# Nanobody design against a Chloroflexota DUF4177 protein

The target is a DUF4177 domain-containing protein from Chloroflexota.

Target sequence: MTHWRYRITTHTVADIRKQVPGSEQVEDVPPTIFCDDQGACYFDAAPNRLTDAIVSLLDQVGEEGWELVQIAFRPHEMVAFWKQPV

Starting nanobody: QVQLVESGGGLVQAGGSLRLSCAASESLSSFNAMGWFRQAPGPEREFVATIIKRNGNTYYRNSVKGRFTISRDNAKNTVYLQMNNMKPEDTAVYYCAAISYDRDRPFSPYYYWGQGTQVTVSS

The predicted pose of the binder on its target:
Amino acid sequence: MTHWRYRITTHTVADIRKQVPGSEQVEDVPPTIFCDDQGACYFDAAPNRLTDAIVSLLDQVGEEGWELVQIAFRPHEMVAFWKQPV
Amino acid sequence: QVQLVESGGGLVQAGGSLRLSCAASESLSSFNAMGWFRQAPGPEREFVATIIKRNGNTYYRNSVKGRFTISRDNAKNTVYLQMNNMKPEDTAVYYCAAISYDRDRPFSPYYYWGQGTQVTVSS
């Protein structure tokens, strides 16, 4: 049976924006656009510098052998939950 | 204060067409996305369509795909919903909506709503 080790990482808006090459674009937005009263959400999957920056940060932790479990957003930061087999 | 004002509602026969307009009190560039929701008799407001500022992409509720088209006119600060081949189940109050993000708080958006316009589709 696999045993799991867990890790939490926190990425501030400043940390995320450091991944965006040479730009402080206002139109960079989270992928969630609208959700209805039934909880169905509509996402923009088109290229986005903020989303690319998030992927870059996740890849850095993933290169250390961690599998992403969940992300939670707070107004100024992204919190990521990771697991790794032991 | 941000204001969104809907117009163009009314009575239409099944199979007919209607165009809704939503005039914004400021430039559409102030919003990351704009869209339309509707509320039939009952408590739930359901998503209809959205248009994204940064790339112009559009997304639709499945039941309106191919019948409804969202578009924008930045010069007039106006978003449109063209509704074709209308059905009695499209009867609702239609609301214009907008979403914006503070650059420093990108994960906590601000939502703005219009006052609604009635659309009634007769059999």

Every structure and every effect on binding here is a computational prediction, not a measurement.

## CDR3 and its neighbours

The first mutant, in sequential nanobody numbering, is N32→S + T50→V + Y101→S + D104→H, and it underperforms the start in silico. Originally N32 rests on target V29, T50 on target F34, and Y101 on target V29 and P30. The mutant cannot be placed reliably, so losing the tyrosine ring is only one plausible cause.

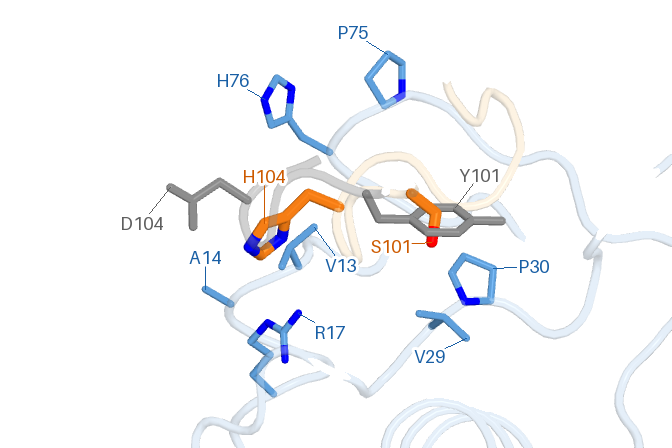
Y101→S + D104→H overlaid on the earlier pose, with old side chains gray, new ones orange, and target residues, including V29, P30 and H76, blue. Each close-up shows one of several predicted models, with close polar atoms joined by dashes; a bond that most other predictions lack is treated as absent in the text.

F107→N, also made from the start, is predicted to impair binding. This CDR3 phenylalanine nestles among target I16, P30, F73, P75 and E77. A small amide probably suits that largely nonpolar pocket poorly, and no dependable binding mode emerges.

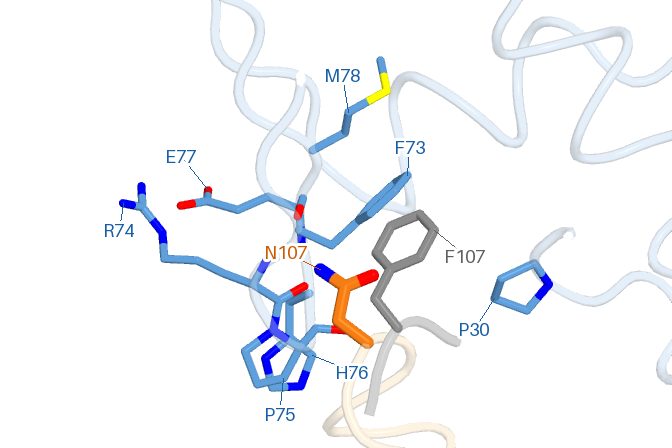
F107→N overlaid on the earlier pose, near target P30, F73 and P75.

With R103→K + F107→W, the modelled interface improves, making this the running best. Tryptophan keeps the pocket contacts, reaches target H76 and adds a main-chain hydrogen bond with target P75. Lysine retains the backbone bond to target R17 and sheds arginine's close approach to that like charge, though it gives up target E24. Fuller packing or less repulsion could be responsible.

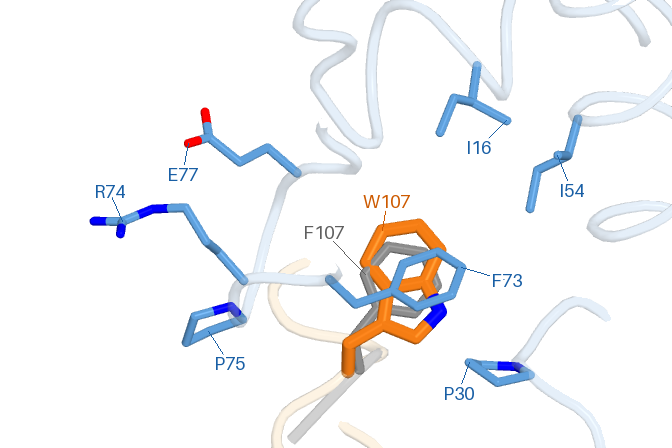
F107→W among target I16, P30, F73 and P75.

## CDR2 and the surrounding loops

T50→F + I52→N is computed to be unfavorable. Position 50 still lies against target F34, while 52 trades packing on target T32 and D44 for a hydrogen bond to the aspartate. Binder A33 loses target F34 and W107 packs less on target P75, perhaps because the bulkier residue 50 disturbs the fit.

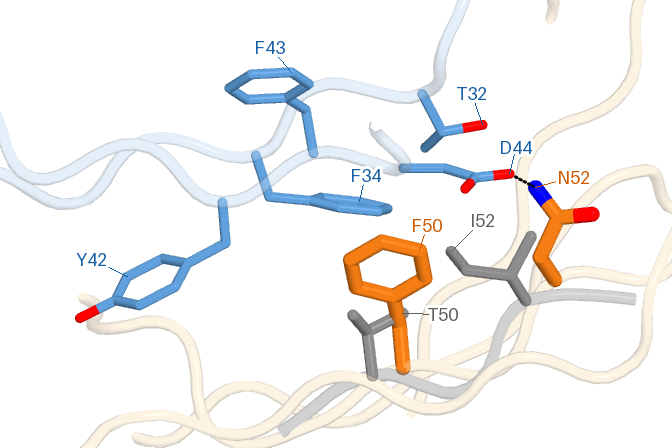
T50→F + I52→N beside target T32, F34 and D44.

Y59→K + K103→E is predicted to bind far worse. In the running best, Y59 covers target F43 and D44 and hydrogen-bonds to the latter, while K103 holds target R17 through a backbone bond. Both new charges look complementary on paper, yet the pose becomes uncertain. Lost aromatic packing may contribute.

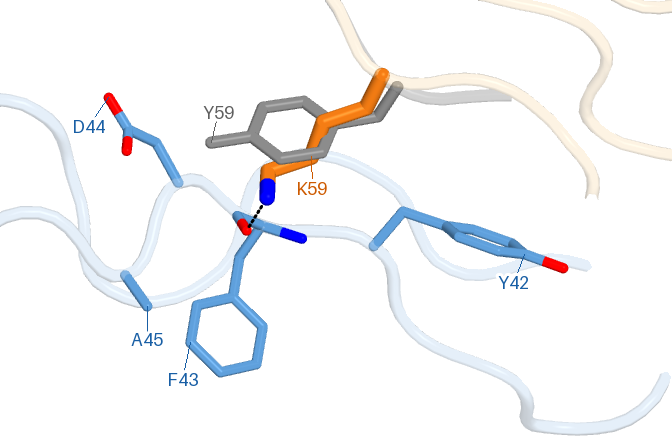
Y59→K near target Y42, F43 and D44.

The modelled interface deteriorates sharply with A33→S + R54→Y + Y101→W + P106→I. These remove R54's salt bridge to target D44 and reshape side chains lying against target V13, V29, P30, T32 and F34. Without a trustworthy complex, the damage cannot be apportioned.

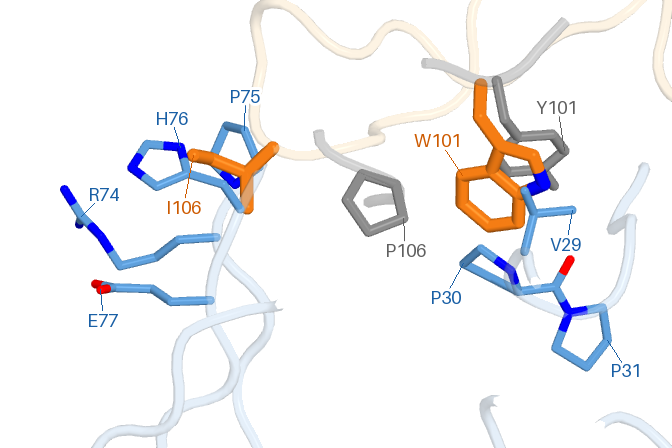
Y101→W + P106→I overlaid on the earlier pose, near target V29, P30 and P75.

## Around the target's I33–F34 strand

A33→K + I52→V outperforms the running best in silico and replaces it. Where alanine touched target T32 and F34, the CDR1 lysine hydrogen-bonds to the target's T32 backbone and lies along I33. Valine makes only glancing contact. Binder F47, T50 and Y59 also pick up target I33, while T50 and I99 release target F34, suggesting that the strand settles differently.

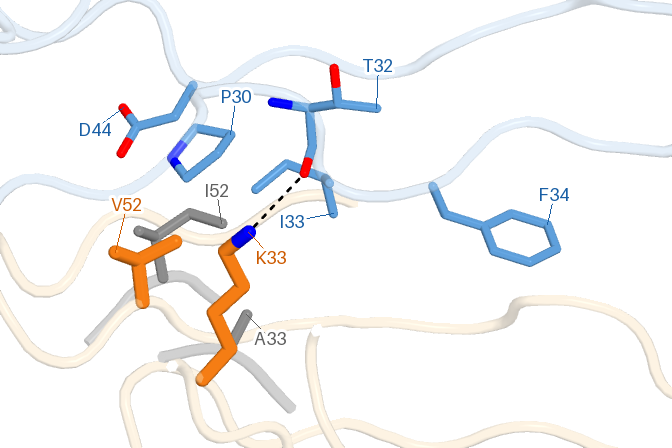
A33→K + I52→V beside target T32, I33, F34 and D44.

T50→E + R105→L is computed to be strongly unfavorable. T50 had been against target I33 and R105 against target P75, and the mutant has no reliable placement. A carboxylate beside the hydrophobic strand is a reasonable suspect, though it is not tested alone.

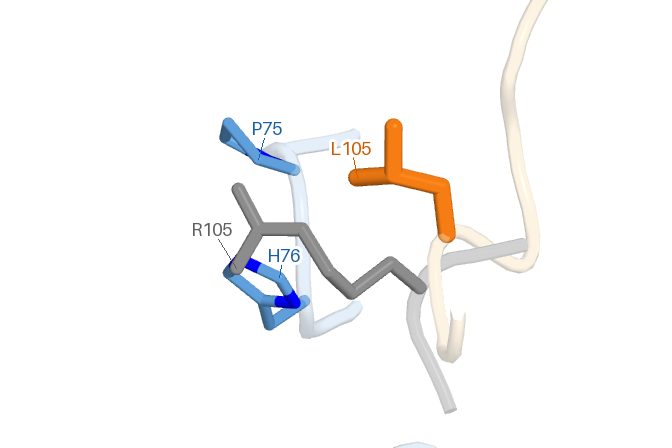
R105→L near target P75 and H76.

K33→R + M34→F + T50→G + Y59→F is predicted to improve binding and becomes the running best. R33 forms a salt bridge with target E27, bonds to the target's P30 backbone, and spans target I33 and F34. G50 leaves target I33, possibly making room for the arginine. F59 keeps tyrosine's packing without its hydrogen bonds, and the binder's F34 only grazes the target. Arginine's gains are conspicuous, but its contribution is not isolated.

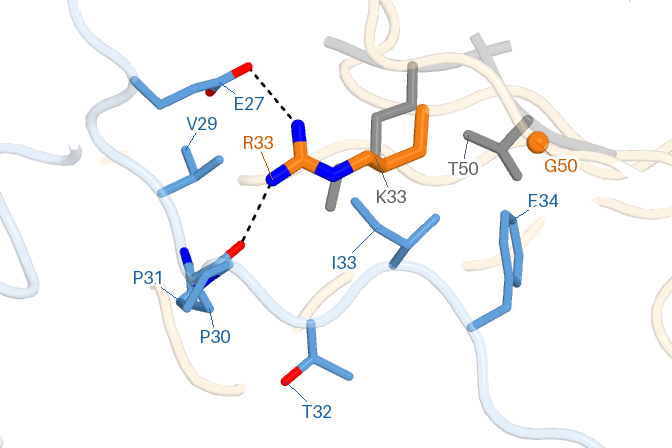
K33→R + T50→G with target E27, P30, I33 and F34.

V52→M underperforms in silico. Methionine meets target I33 and D44 just as valine does, and R33 even gains a bond to the target's T32 backbone. The contacts do not explain the decline.

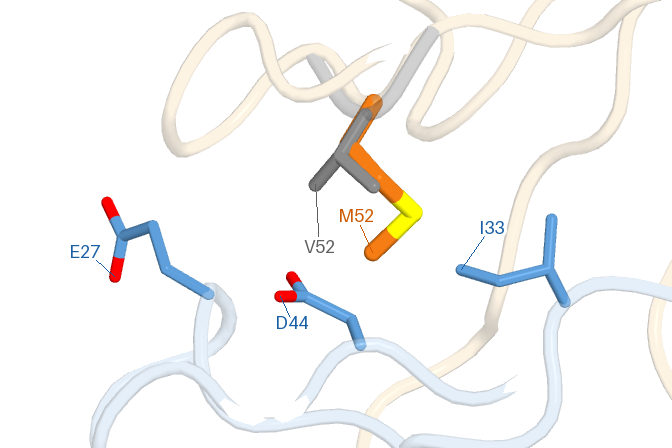
V52→M near target E27, I33 and D44.

## CDR3 near target V13 and P75, and the flanking loops

K103→R + R105→G is predicted to impair binding severely. Restoring arginine at 103 loses the backbone bond to target R17, and glycine abandons target P75 and H76. Glycine may also loosen the loop.

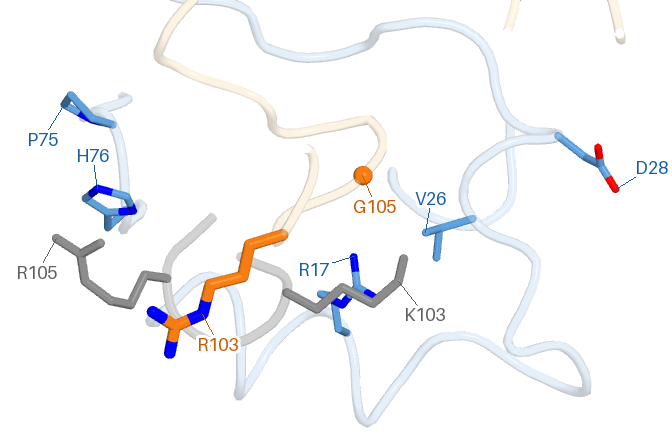
K103→R + R105→G with target R17, P75 and H76.

R33→A + F34→T + K103→E + R105→D underperforms by a wide margin in silico. Alanine still touches target F34 but forfeits the salt bridge, the hydrogen bond and target I33. D105 merely brushes the target's P75 region, whereas E103 preserves the backbone bond to target R17. The losses at 33 and 105 seem the likeliest causes.

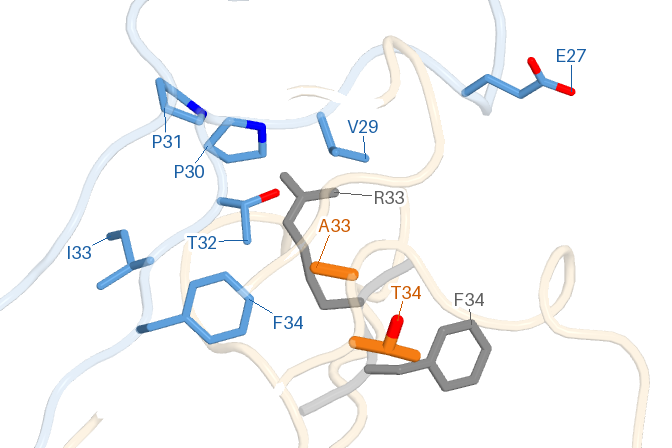
R33→A + F34→T opposite target E27, P30, I33 and F34.

P106→A alone is predicted to bind far worse. Alanine retains proline's contacts with target V13 and P30 and adds a main-chain bond with target P75, so contacts offer no explanation. Proline's ring may instead be holding CDR3 in shape.

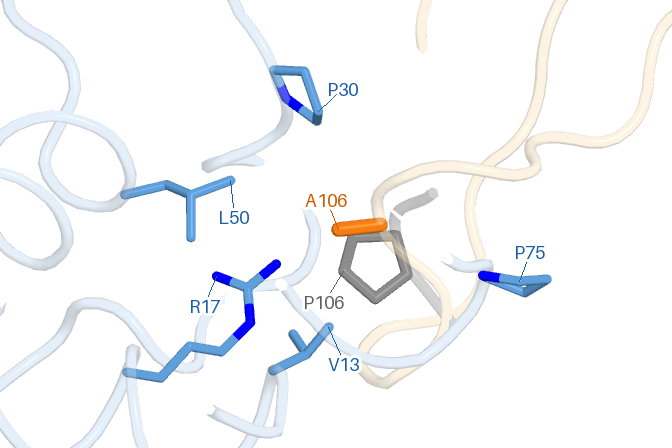
P106→A among target V13, P30 and P75.

D104→E is computed to be favorable and is carried forward. Aspartate's backbone bond to target H76 disappears, and glutamate scarcely meets the target. The benefit is probably indirect: R33 bonds to the target's T32 backbone, R54 pairs with target E27, and W107 recovers its main-chain bond with target P75.

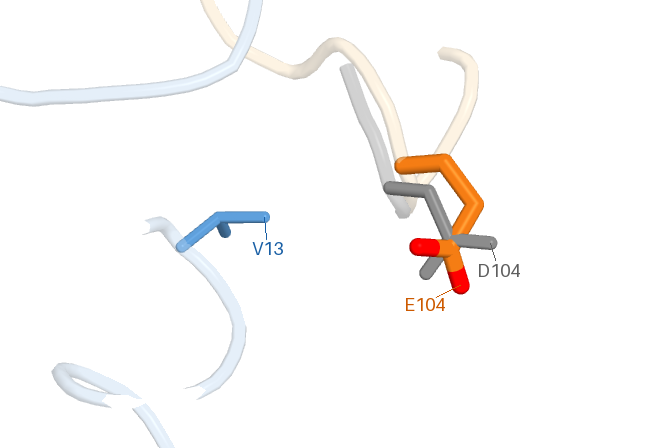
D104→E near target V13.

R54→K + F59→L + R105→Q + S108→N leaves predicted binding about the same, and the running best stands. K54 loses the salt bridge but still lies along the target's E24–E27 loop. L59 keeps target I33 while exchanging target F43 and D44 for Y42, and Q105 and N108 both stay on target P75. These positions may be tolerant, or their effects may cancel.

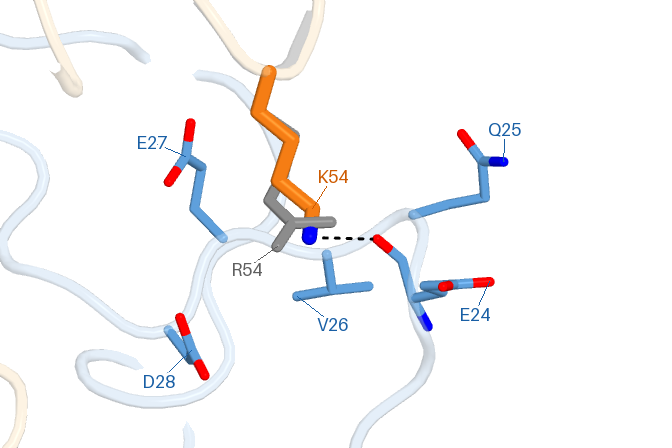
R54→K alongside target E24, Q25, V26 and E27.

With G35→D + P106→L, the modelled interface deteriorates greatly. G35 had only skirted target F34, and P106 sat on target V13 and P30. No convincing pose remains; placing a charge near the aromatic ring and removing the proline could both matter.

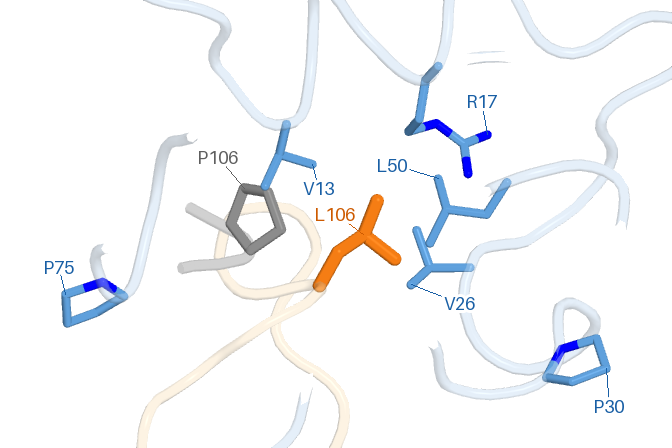
P106→L near target V13, P30 and L50.

## The whole interface

The overall best design carries A33→R + M34→F + T50→G + I52→V + Y59→F + R103→K + D104→E + F107→W. It is predicted to bind far better than the start, and its interface is modelled with confidence.

Final nanobody: QVQLVESGGGLVQAGGSLRLSCAASESLSSFNRFGWFRQAPGPEREFVAGIVKRNGNTFYRNSVKGRFTISRDNAKNTVYLQMNNMKPEDTAVYYCAAISYDKERPWSPYYYWGQGTQVTVSS

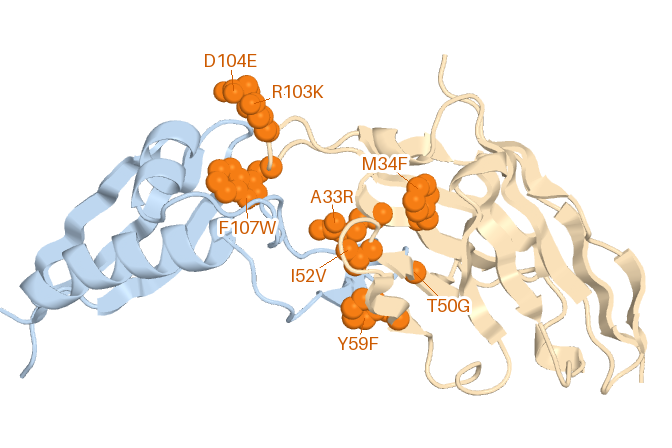
The final complex, with the target pale blue, the binder pale orange, and side chains that differ from the start as orange spheres.

The predictions favor a large aromatic at binder position 107, filling the pocket lined by target I16, P30, F73 and P75, with proline beside it at 106. They prefer glutamate to aspartate at 104 and valine to methionine at 52. The favored designs carry a long, positive side chain at 33, with arginine reaching target E27 and the nearby backbone, and a small residue at 50.

Around these, binder F37, F47, A97 and I99 cover target F34, Y101 covers target V29 and P30, and N55 and N57 hydrogen-bond to target D44. Position 59 appears to suit an aromatic or aliphatic side chain, and 105 one that stays against target P75, as arginine and glutamine do.

The clearest changes to avoid, according to the predictions, are replacing P106 and putting a small polar residue at 107. Bulk or charge at 50, lysine at 59, aspartate at 35, and glycine, leucine or aspartate at 105 also look unfavorable, though each appears only alongside other substitutions.